Target, the DNA/RNA-binding protein Alba: MAENADVIFVGNKPPMSYVLAIITSLSSGKINEITLKARGQAITTAVDVAEITRNRFIKELQVSKIAIGTTEMPPREGENKSRMVSTMEITLTKQV

Starting nanobody (VHH): QVQLVESGGGVVQPGRSLRLSCAASGSTFNIQEMGWYRQAPGKQRELVASIRTGSGSTNYADSVKGRFTISRDNSKNTMYLQMNSLKPEDTAVYYCYADRLIILPDDVKVLVRYWGQGTQVTVSS

The site on Alba comprises a strand (D6, V7, I8, F9), nearby loop residues (E3, N4, A5, K13) and part of a helix (S17, Y18, A21). The nanobody lays its third binding loop, CDR3, along that strand, pairing backbone with backbone. Numbering runs sequentially along each chain and follows no antibody scheme.

All structures and effects here come from a prediction model, not from measurement. Each round mutates the parent, the best nanobody so far.

Problem: What does L104Y, in CDR3, do to the starting design?

Solution: It gives a far poorer predicted binder, so the parent stays. L104 only grazes target A21, and with tyrosine the model cannot place the nanobody reliably. The larger, more polar ring may fit badly, but so light a contact explains little.

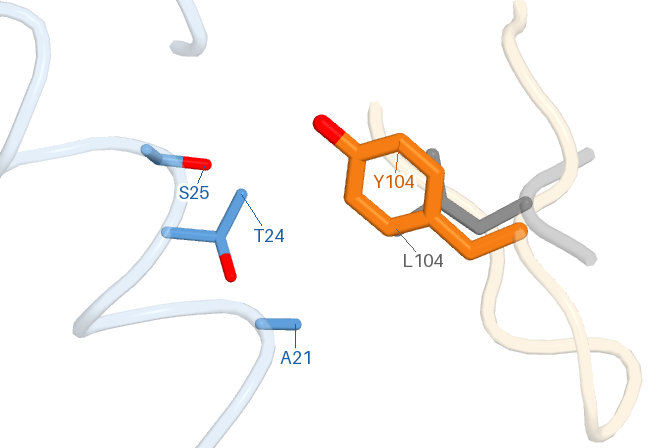
L104Y beside target A21, T24 and S25, with the old side chain gray, the new one orange and target residues blue. The close-ups each come from a single predicted structure, whose polar contacts are dashed; the text goes by what most predictions agree on, which may be fewer bonds.

Problem: What follows when D106A removes a negative charge from CDR3?

Solution: Predicted binding is essentially unchanged, and D106 is retained. Aspartate and alanine both just brush target K13 and S17, which suggests that the charge contributes little in this parent.

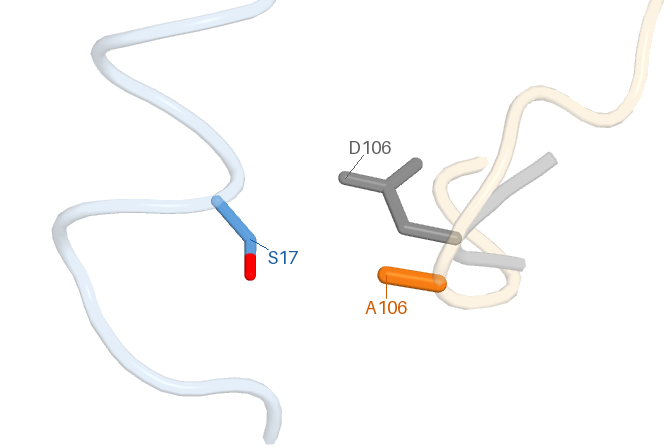
D106A beside target S17.

Problem: How does the CDR3 pair R113S and Y114F fare?

Solution: It is predicted to impair binding severely and is dropped. In the parent, R113 rests against target D6 and makes a backbone hydrogen bond to it, while Y114 hydrogen-bonds to target E3. The variant has no dependable placement. Losing the long arginine side chain, the tyrosine hydroxyl or both could be responsible.

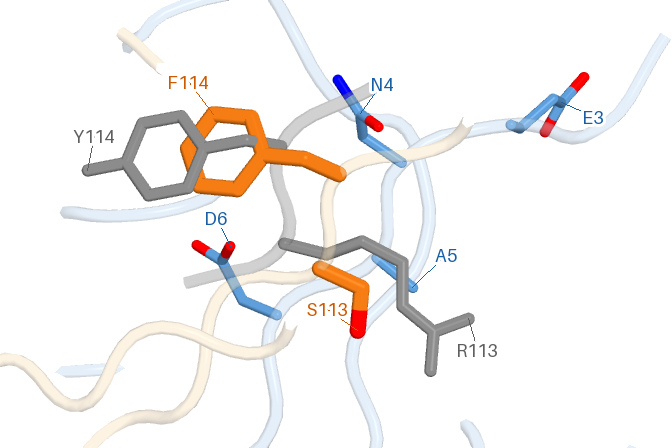
R113S and Y114F with target E3, N4, A5 and D6.

Problem: What happens with L111P and V112L together in CDR3?

Solution: By the model, the variant is far less likely to bind, and the parent stands. L111 pairs its backbone with target D6 and V7 and lies against V7 and F9, while V112 meets target N4. No convincing complex emerges after mutation. Proline lacks a backbone NH and could break the pairing, though V112L may also contribute.

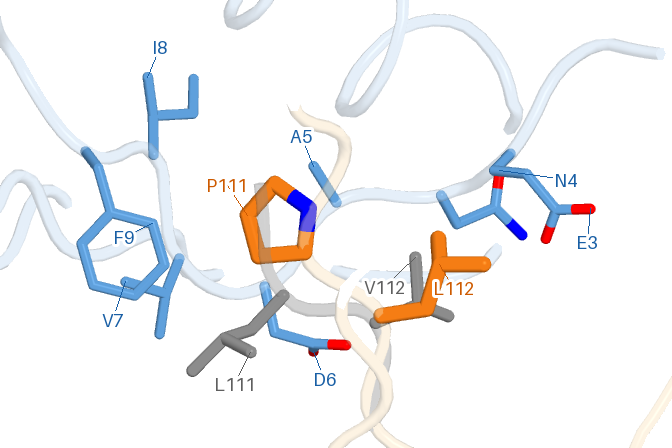
L111P and V112L laid onto the parent's pose, along target E3 through F9.

Problem: What comes of combining D107N and V110T in CDR3?

Solution: The pair is predicted to destabilize the complex greatly and is discarded. D107 forms a salt bridge with target K13, and V110 nestles against target A5 and I8. Asparagine removes the charge, while threonine brings a hydroxyl to a nonpolar contact. Either might explain why the model finds no settled arrangement.

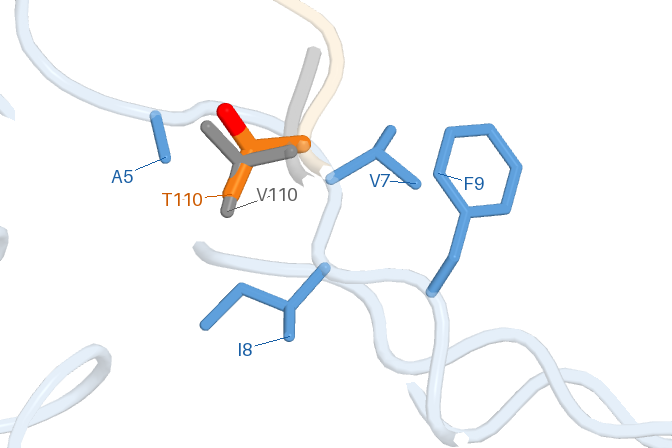
V110T among target A5, V7, I8 and F9.

Problem: What does shortening a CDR3 side chain with I102A do?

Solution: The variant is a better predicted binder and becomes the parent. Position 102 hardly reaches target E3 before or after, but nanobody R100 gains a salt bridge with E3. The benefit may be indirect, with the smaller residue letting these opposite charges meet.

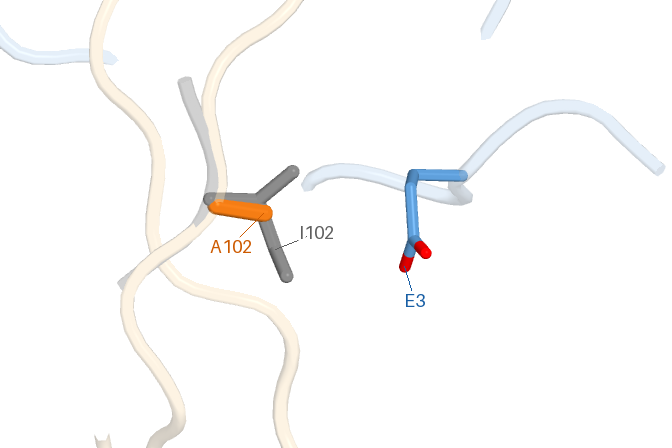
I102A near target E3.

Problem: How does this parent respond to L111N?

Solution: Predicted binding is sharply impaired, so leucine stays. Asparagine preserves the backbone pairing and the contacts with target V7 and F9, and adds a hydrogen bond to target D6. However, nanobody R113 loses its hold on D6. A polar amide probably suits V7 and F9 poorly and may compete with R113.

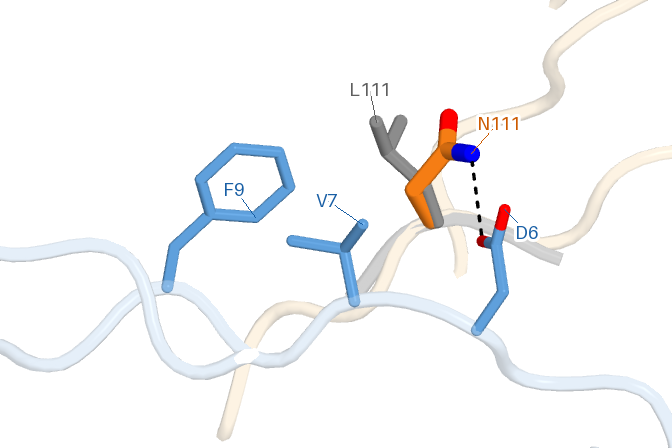
L111N with target D6, V7 and F9.

Problem: What is the effect of L104K with V112F?

Solution: This is a much poorer predicted binder, and neither mutation is kept. In the parent, L104 skims target E3, A5 and A21, and V112 now leans on E3. The variant's position is uncertain, so contacts cannot tell us whether the added charge or the bulky ring is to blame.

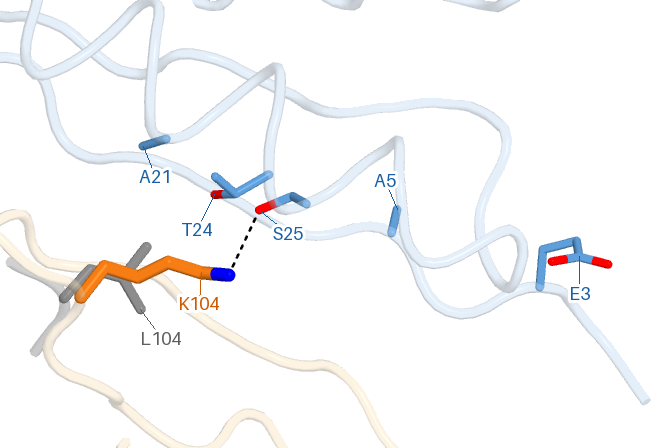
L104K near target E3, A5, A21, T24 and S25.

Problem: What happens when F29S, in CDR1, accompanies L111I?

Solution: The pair is predicted to improve binding, and both mutations join I102A in the parent. Position 29 has no consistent target contact in either form. I111 keeps leucine's backbone bonds to target D6 and V7 and its contacts with V7 and F9. Isoleucine branches near the backbone and favors strands, which may help, but neither mutation is tested alone.

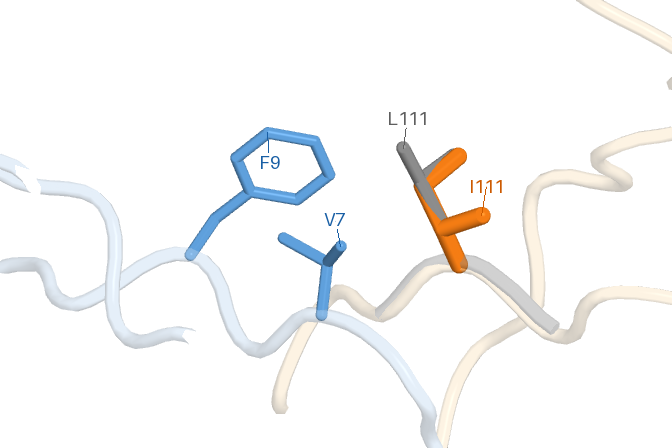
L111I against target V7 and F9.

Problem: What does V112W do on its own?

Solution: It makes binding far less likely, by the model, and valine remains. V112 sits against target E3, whereas the tryptophan variant cannot be placed with confidence. There may be too little room beside the target loop for a double ring.

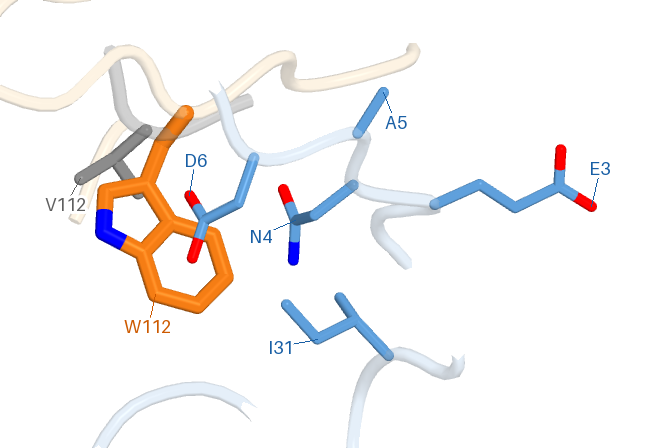
V112W with target E3, N4, A5, D6 and I31.

Problem: How do R113K and Y114W fare together?

Solution: They are predicted to destabilize the complex markedly and are set aside. K113 still touches target D6 and forms a salt bridge with it, but arginine's backbone hydrogen bond is gone. W114 loses tyrosine's faint contact with target E3. The new charge pair apparently fails to compensate, though the two mutations' effects cannot be separated.

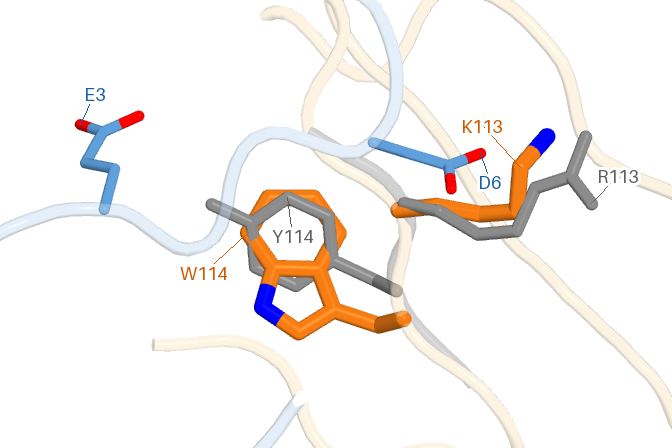
R113K and Y114W beside target E3 and D6.

Problem: What follows when I111Y introduces an aromatic ring?

Solution: The result is a far poorer predicted binder, so isoleucine stays. Tyrosine retains the backbone pairing and still lies against target V7 and F9, leaving the decline unexplained by contacts. Its rigid ring may fit this surface less well than an aliphatic chain.

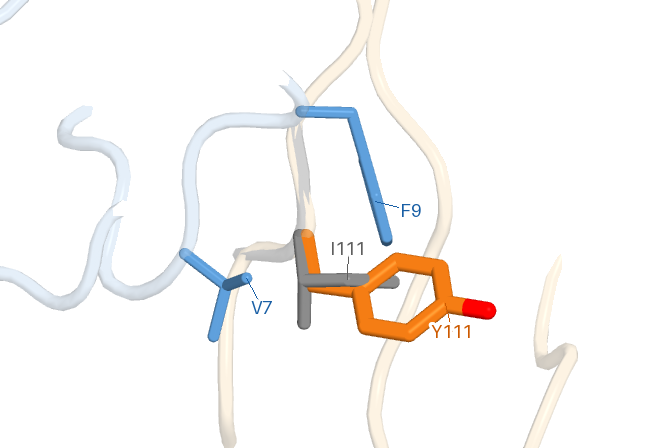
I111Y against target V7 and F9.

Problem: What results from L104W combined with V110S?

Solution: Predicted binding suffers heavily, and the parent is unchanged. The light touch of L104 on target E3, A5 and A21 and the contact of V110 with target A5 and I8 give way to an uncertain complex. Tryptophan may crowd its surroundings, or serine may cover the nonpolar patch poorly.

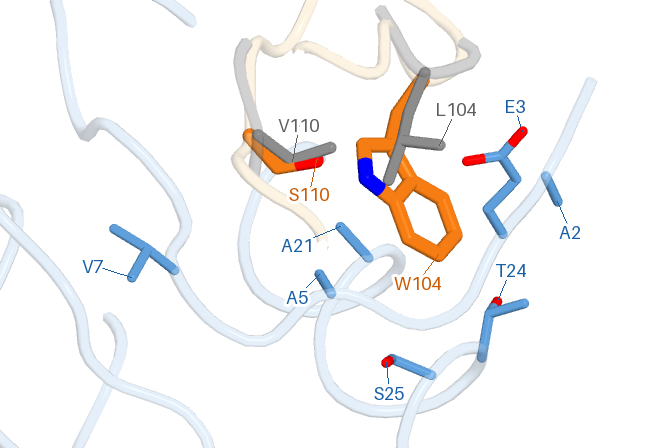
L104W and V110S near target E3, A5, V7 and A21.

Problem: How does the design respond to K109M, in CDR3, with I111W?

Solution: The model finds it much less likely to bind, and both mutations are dropped. K109 pairs its backbone with target F9 and lies against that residue, which I111 also touches. No reliable arrangement is found for the variant. Tryptophan's bulk is a plausible cause given I111Y, but methionine's share is unknown.

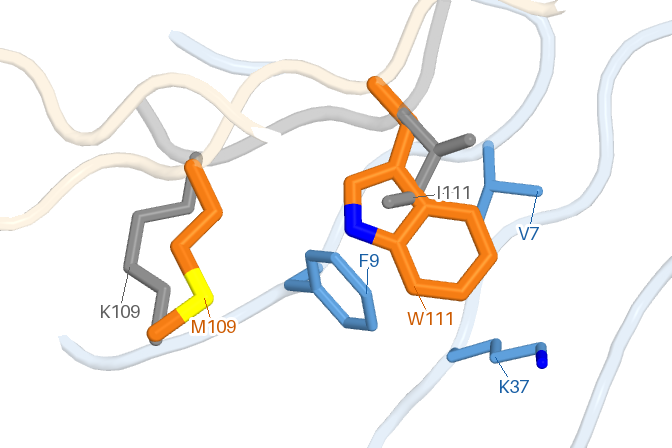
I111W and K109M laid onto the parent's pose, with target V7, F9 and K37.

Problem: What does V112L do by itself?

Solution: It is predicted to impair binding greatly, so valine is kept. Leucine contacts target N4 and A5 in place of E3. Nanobody R100 loses its salt bridge with target E3, and R113 its backbone hydrogen bond to target D6. Even one extra carbon seems enough to disturb the neighboring interactions.

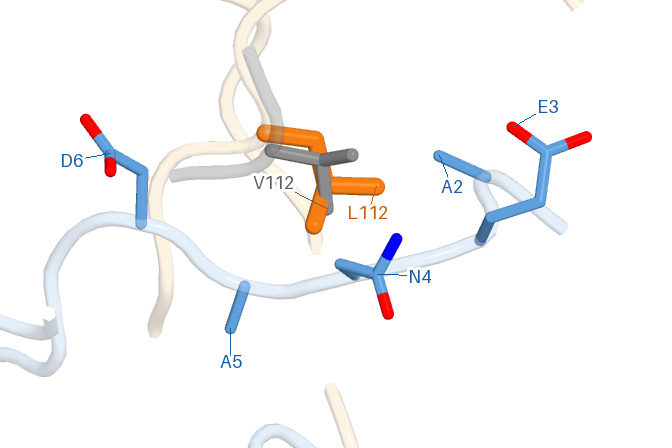
V112L beside target A2, E3, N4, A5 and D6.

Problem: What happens when I111K adds a positive charge?

Solution: The variant is a poorer predicted binder and is not adopted. Lysine keeps the backbone pairing and the contacts with target V7 and F9, and gains a salt bridge with target D6. As with asparagine, nanobody R113 loses D6, suggesting competition. Lysine's long hydrocarbon stem may partly stand in for isoleucine, softening the loss.

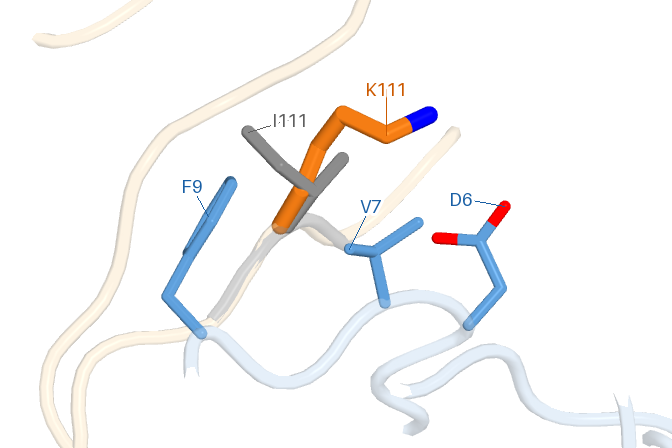
I111K with target D6, V7 and F9.

The best design carries F29S, I102A and L111I. It is a far better predicted binder than the start, with moderate confidence in its modelled interface.

Final nanobody: QVQLVESGGGVVQPGRSLRLSCAASGSTSNIQEMGWYRQAPGKQRELVASIRTGSGSTNYADSVKGRFTISRDNSKNTMYLQMNSLKPEDTAVYYCYADRLAILPDDVKVIVRYWGQGTQVTVSS

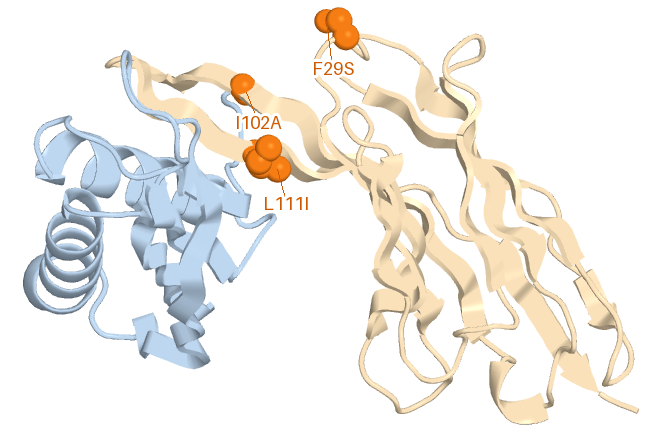
The whole final complex, with Alba pale blue, the nanobody pale orange and the side chains of F29S, I102A and L111I as orange spheres.

Against Alba, the predictions favor a CDR3 that pairs with the target strand: K109 with target F9, and position 111 with target D6 and V7. They prefer a branched aliphatic side chain at 111, over target V7 and F9, and a compact valine at 112. A small residue at 102 is favored, apparently helping R100 reach target E3, and every variant that loses the backbone bond from R113 to target D6 fares worse.

Nonpolar contacts also come from V108, on target S17 and Y18, and V110, on target A5 and I8, although V108 is never varied and V110 changes only in pairs. D106 hydrogen-bonds to target S17 in the final model, yet appears dispensable in the starting design.

The predictions argue against polar, charged or aromatic residues at 111, larger residues at 112 and tyrosine at 104. More tentatively, from paired mutations, they disfavor proline at 111, polar residues at 110, and lysine or tryptophan at 104.